User: What surface does this nanobody cover on its target, a glyoxalase/fosfomycin resistance/dioxygenase domain-containing protein?

Target: MQHLSNWIEIPVKDLPRAKKFYAQLFKAEFFDMKMGPLQYALFPTKDQYNSGALVQGDGYEPAQNGLLVYLNGGDDLNDILKQVKKSGGKVVMDKTFMGEEAGHVGIFIDTEGNRLGLQSMK

Starting nanobody: QVQLVESGGGMVQPGGSLRLSCAASGFTISSYNLSWVRRAPGKGPEWVSTILYDSGTKNYADSVKGRFTISRDNAKNTLYLQMNSLKPEDTALYYCAATGFTFRYMHWGQGTQVTVSS

Predicted starting complex, target first:
């Protein structure tokens, strides 16, 4: 069964800064590409499907309002929220239990000004 | 069945030139962004160049800018990479890749080896 999202783009103002932040959160080694005037850093994947990228360029403006995407919080999203604080982001919702099936959620602001969620079962 | 097949690799002395080709079958390249990516021994993939499907925009990694030229021939369904002024650090397995509207599905070739040594 396919998920609702096929591809996620996180707008950034400073790609090196954003790459450092997200690499520290997710232990990610990005794959960089330029596509015309746009700069991409692809999140790593272990299967044949890419899921998202950090994107810098015209039309890509970070925002705290509107769409909220909940990213994979790993085993325990609190490990990621602690790293958010260390890496220059801001935690705006601490780890919160949402029930046995939903697990836990949290919300942070990244170094670019985007508001993003996290979800994990523990 | 989608396929990308790279060719034109080989051994060359520093300062030499090679032209790589990437033949596509099972799809028409005219609607795809096409890229060259290389993998040097013991290293991860490194993006080299992209040509957008509108064929007007080309991007290069800083390490190859001015030495490499990407091009495409939609009538022959083929992507090219002209590599001039080759250096030992250009030694790598070179892959072509095709992406559609998004990067979610990337088609890759098997690669062609380029070796630059004295």

Reply: It covers a largely hydrophobic patch of target strands, including F31, M33, K34, M35, Y40 and L42, along with loop residues N6, W7, G36, Y49 and N50. Numbering runs sequentially along each chain, without an antibody scheme. Nothing here is assayed; structures and effects on binding are all model predictions.

User: With the starting design as the template, what does Y105F in CDR3 do?

Reply: It ranks higher and becomes the template. The tyrosine rests against target Y49, whereas phenylalanine, lacking the hydroxyl, finds no steady partner. Binder F103 also loses a backbone hydrogen bond to target N50, so the contacts do not explain the gain.

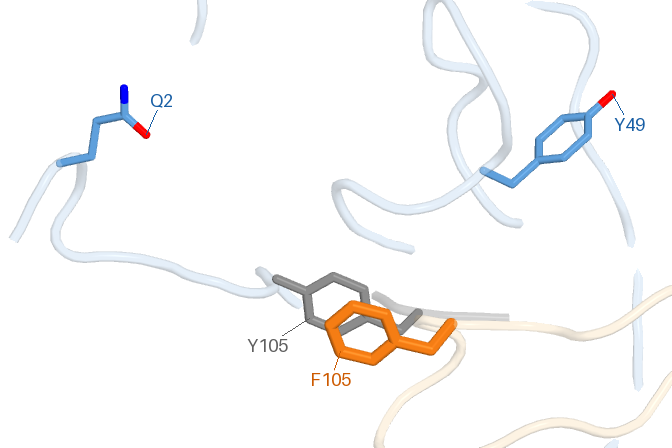
Y105F near target Q2 and Y49, with the old side chain gray, the new one orange and target residues blue. In every panel, a dashed line is a polar contact in that particular model; the discussion ignores those that don't recur across predictions.

User: And F103S, in the same loop?

Reply: Predicted affinity falls sharply, so the template stays. The phenylalanine sits among target W7, M33, M35, Y40 and L42. The serine variant cannot be placed reliably, but a small polar group probably leaves that greasy pocket unfilled.

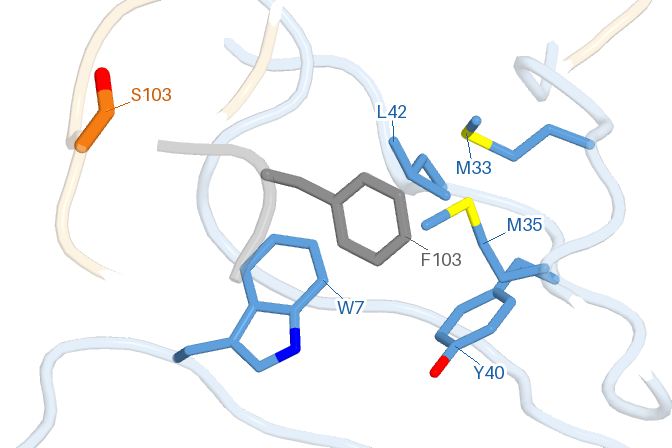
F103S laid onto the template's pose, with target W7, M33, M35, Y40 and L42.

User: What about R104K next door?

Reply: It is predicted to be harmless but no better, and is not kept. Arginine lies against target N6 and hydrogen-bonds to its backbone, while lysine only grazes target Q48. Those arginine contacts seem dispensable.

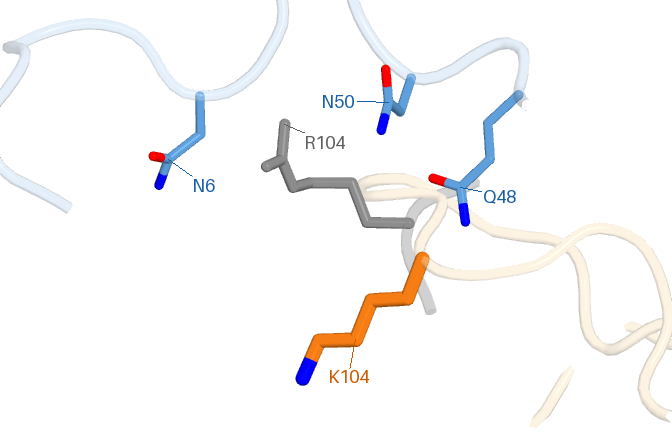
R104K beside target N6, Q48 and N50.

User: How does L52S in CDR2 fare?

Reply: It ranks far lower and is dropped. Leucine covers target M35, and with serine the binding pose is uncertain. The methionine likely needs a larger, nonpolar partner.

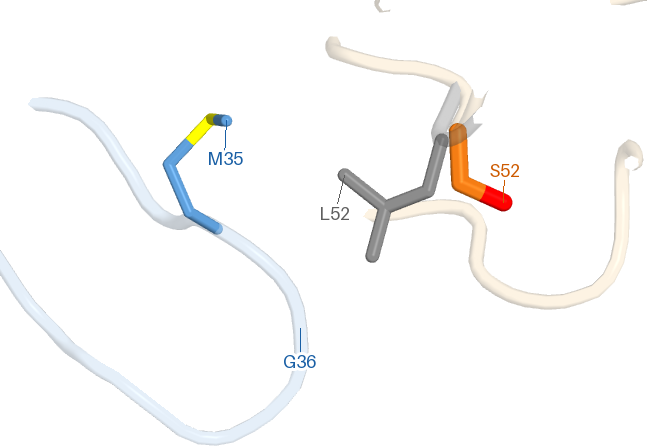
L52S overlaid on the template's pose, with target M35 and G36.

User: What happens with F103R?

Reply: This substitution is predicted to be harmful, so phenylalanine remains. No dependable pose emerges, though burying a charge in the hydrophobic pocket that the ring occupies would plausibly be costly.

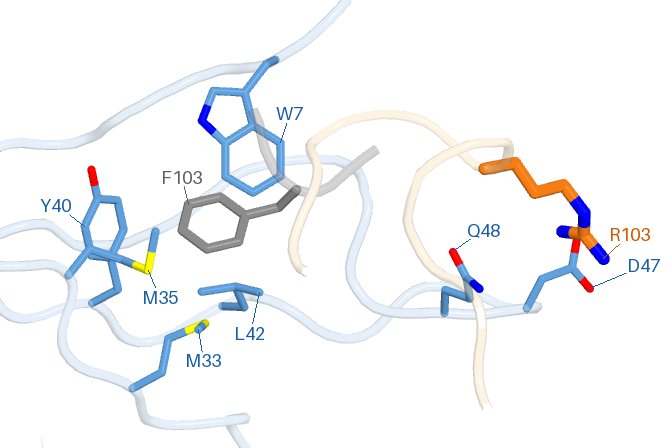
F103R superimposed on the template's pose, with target residues including W7, M33, M35, Y40 and L42.

User: And F103P?

Reply: Predicted affinity rises, and proline joins the template. It touches the same target residues as phenylalanine: W7, M33, M35, Y40 and L42. Binder R104 also gains contact with target W7 and N50, and binder L52 with target G36. Unlike serine or arginine, proline keeps the pocket nonpolar, and its constrained backbone may hold the loop in a useful shape.

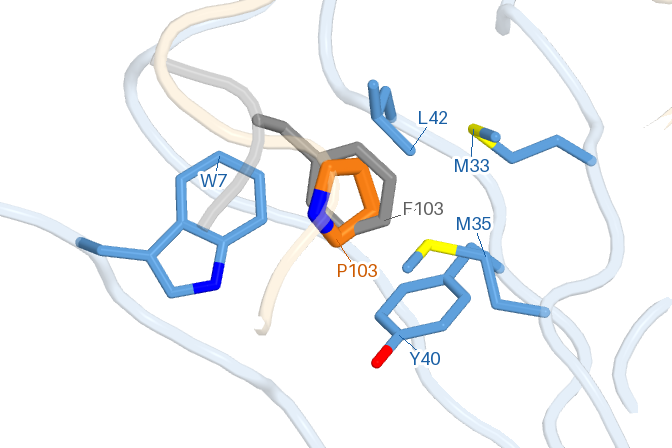
F103P among target W7, M33, M35, Y40 and L42.

User: What does L52F do?

Reply: The variant ranks lower, so leucine stays. Both side chains meet target M35 and G36. Binder F105 gains hydrophobic contacts, but binder N59 and R104 stop packing against target G36 and N6, respectively. The bulkier ring may shift the nanobody's seating.

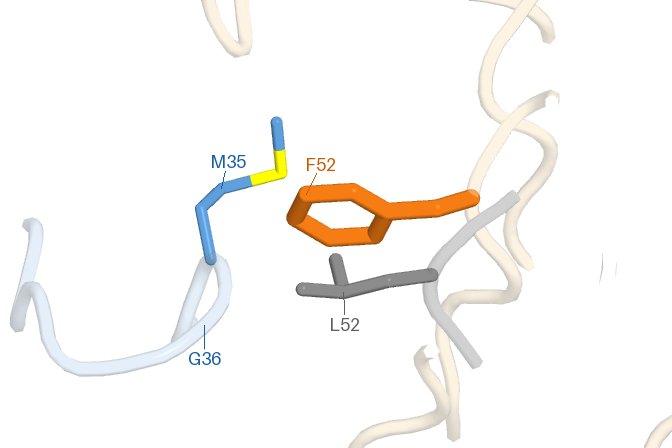
L52F beside target M35 and G36.

User: How about N59Q in CDR2 with T102M in CDR3?

Reply: Predicted affinity falls steeply, and neither is kept. Glutamine preserves asparagine's contacts with target K34 and G36, and methionine, like threonine, meets target W7. Elsewhere, binder P103 loses target M35, and binder R104 no longer packs against target N6. The longer side chains might disturb the fit, but neither can be blamed alone.

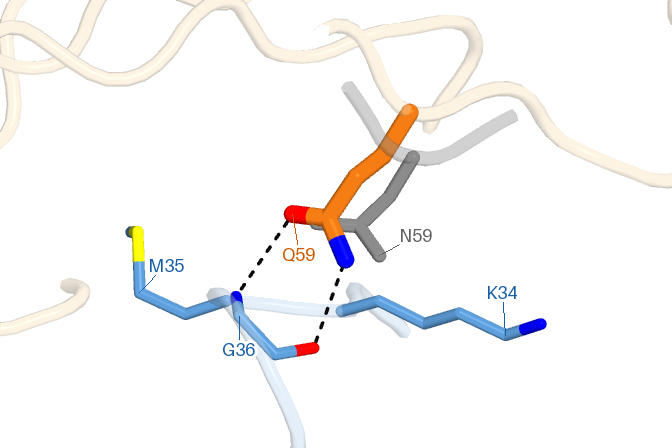
N59Q with target K34, M35 and G36.

User: What does R104K do on the current template?

Reply: Predicted affinity is about level, and arginine remains. Lysine keeps the hydrogen bond to target N6's backbone and the packing against target W7 and N50, but loses the bond to N50. New contacts from binder F105 to target F31 and M33 may compensate.

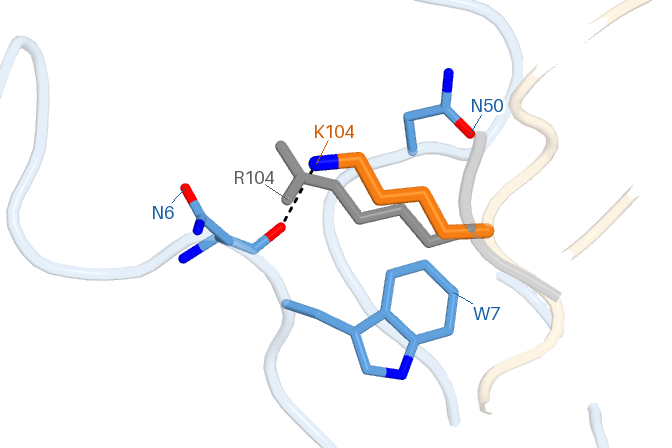
R104K with target N6, W7 and N50.

User: And F105S?

Reply: It is predicted to be harmful and is discarded. Binder F105 makes a backbone hydrogen bond to target N50, while serine holds no lasting contact. A large side chain may help position this stretch of backbone.

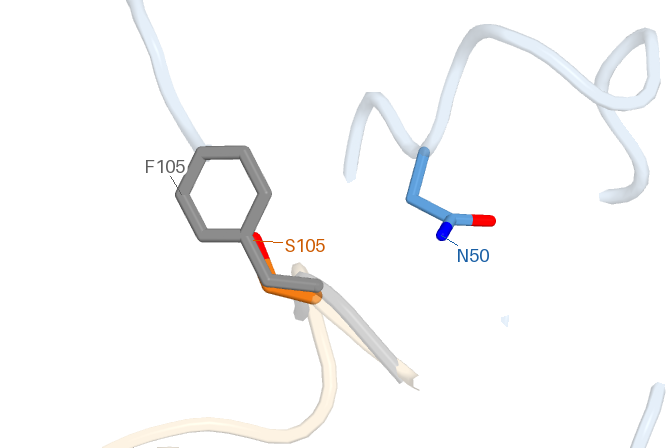
F105S near target N50.

User: What about R104K together with M106L?

Reply: The pair ranks higher, and both enter the template. Lysine again bonds to target N6's backbone and lies against target W7 and N50. Leucine gives up methionine's contact with target F31, which binder F105 now reaches. Since R104K alone is neutral on the same template, M106L appears to make the difference, by itself or with lysine, perhaps by making room for the neighboring ring.

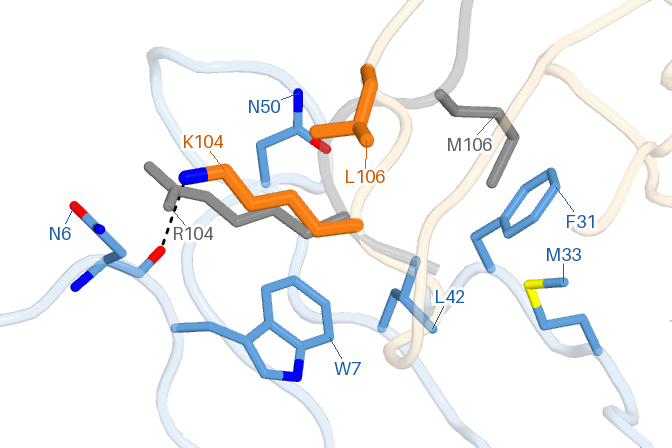
R104K and M106L with target N6, W7, F31, M33, L42 and N50.

User: How does N59D fare?

Reply: Predicted affinity falls, so asparagine stays. Aspartate retains the contact with target K34 and the hydrogen bond to target G36's backbone, but no longer packs against that glycine. Despite the nearby lysine, stripping water from a carboxylate may cost more than it returns.

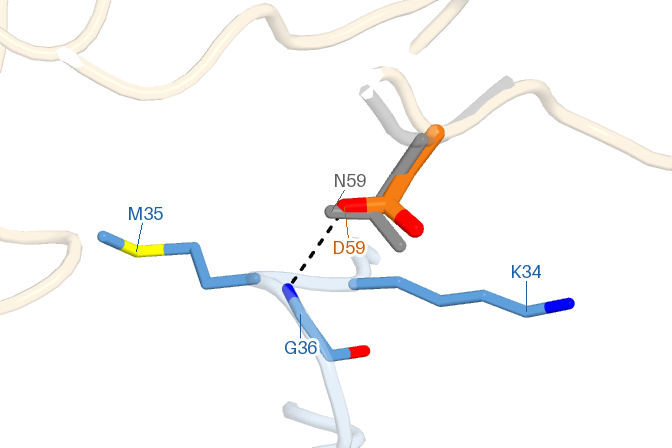
N59D beside target K34, M35 and G36.

User: What does S35V in CDR1 do?

Reply: It is predicted to be helpful and is carried forward. Serine only brushes target M33, whereas valine settles against it, plausibly a better match for a nonpolar side chain. Binder T50 also gains a hydrogen bond to target K34's backbone and contact with target M35, while binder F105 reaches target L42.

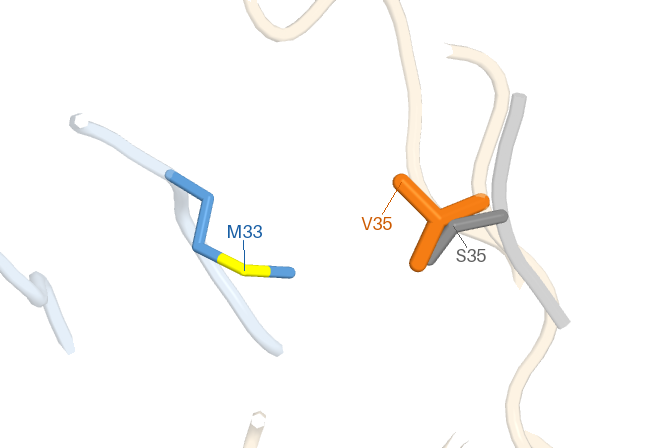
S35V next to target M33.

User: And T50V with N59E, both in CDR2?

Reply: This variant ranks lower, leaving the template unchanged. Valine lacks threonine's hydroxyl, loses the bond to target K34's backbone and only skims target M35. Glutamate keeps target K34 but loses M35 and G36, hydrogen bond included. Binder P103 also parts from target M35. Either substitution could be responsible.

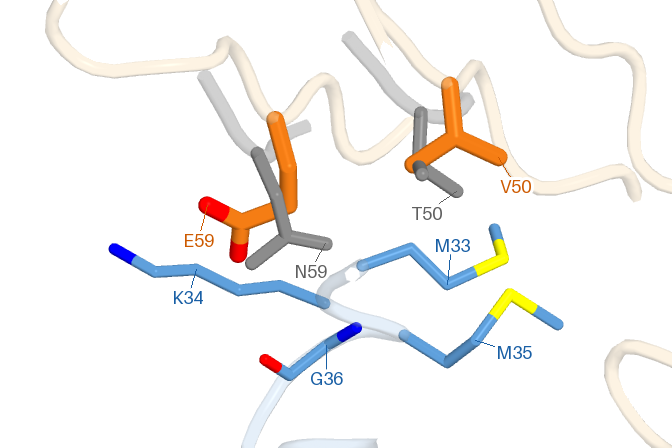
N59E and T50V with target M33, K34, M35 and G36.

User: What does F105S do on this template?

Reply: Predicted affinity falls again, and phenylalanine stays. Here it lies against target F31 and L42 besides making its backbone bond to target N50. Serine loses all of these, and binder V35 loses target M33, suggesting that the ring supports a shared hydrophobic cluster.

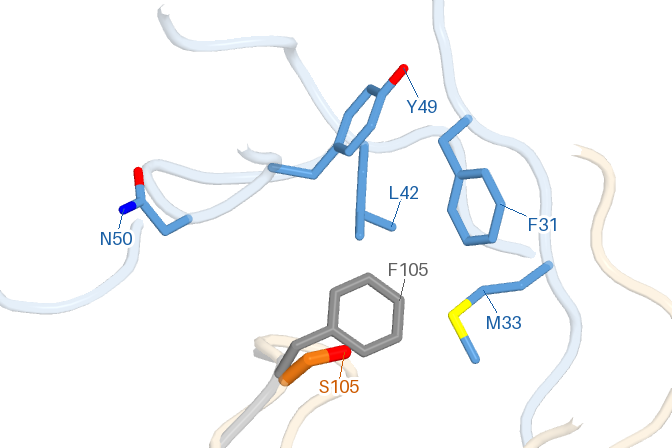
F105S with target F31, M33, L42, Y49 and N50.

User: How about T50V with L52G?

Reply: Together they are predicted to be harmful, and neither is adopted. Valine again forfeits the bond to target K34 and close contact with target M35, while glycine has no side chain to replace leucine on that methionine. Uncovering it probably hurts, though the two effects cannot be separated.

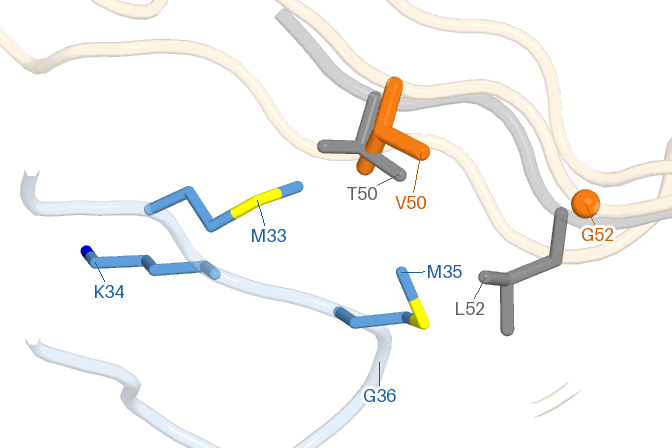
T50V and L52G with target M33, K34, M35 and G36.

User: Which design ranks highest overall?

Reply: The one carrying S35V, F103P, R104K, Y105F and M106L. It ranks far higher than the start, and its interface is predicted with confidence.

Final nanobody: QVQLVESGGGMVQPGGSLRLSCAASGFTISSYNLVWVRRAPGKGPEWVSTILYDSGTKNYADSVKGRFTISRDNAKNTLYLQMNSLKPEDTALYYCAATGFTPKFLHWGQGTQVTVSS

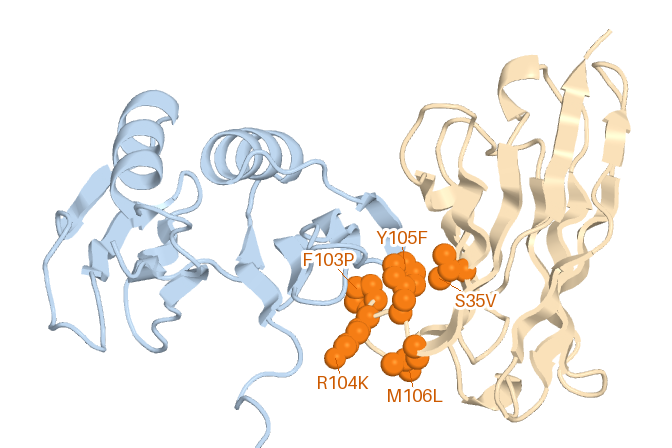
The final complex, with the target pale blue, the binder pale orange and side chains that differ from the start as orange spheres.

User: What does this target want from a binder?

Reply: The predictions favor well-fitted nonpolar side chains over the target's strands. On the binder, that means proline at 103 in the pocket by target W7, valine at 35 against target M33, leucine at 52 on target M35, and phenylalanine at 105 over target F31 and L42, with leucine beside it at 106. Binder framework residues V37, P45 and W47 also cover target F31, though no variant tests them.

They also favor neutral polar residues that bond to the target's backbone: binder T50 to target K34, and binder N59 to target G36. Binder position 104 accepts lysine or arginine.

They disfavor serine at binder positions 52, 103 or 105, arginine at 103, phenylalanine at 52 and aspartate at 59. T50V, L52G, N59E, N59Q and T102M also look unfavorable, but are seen only in pairs.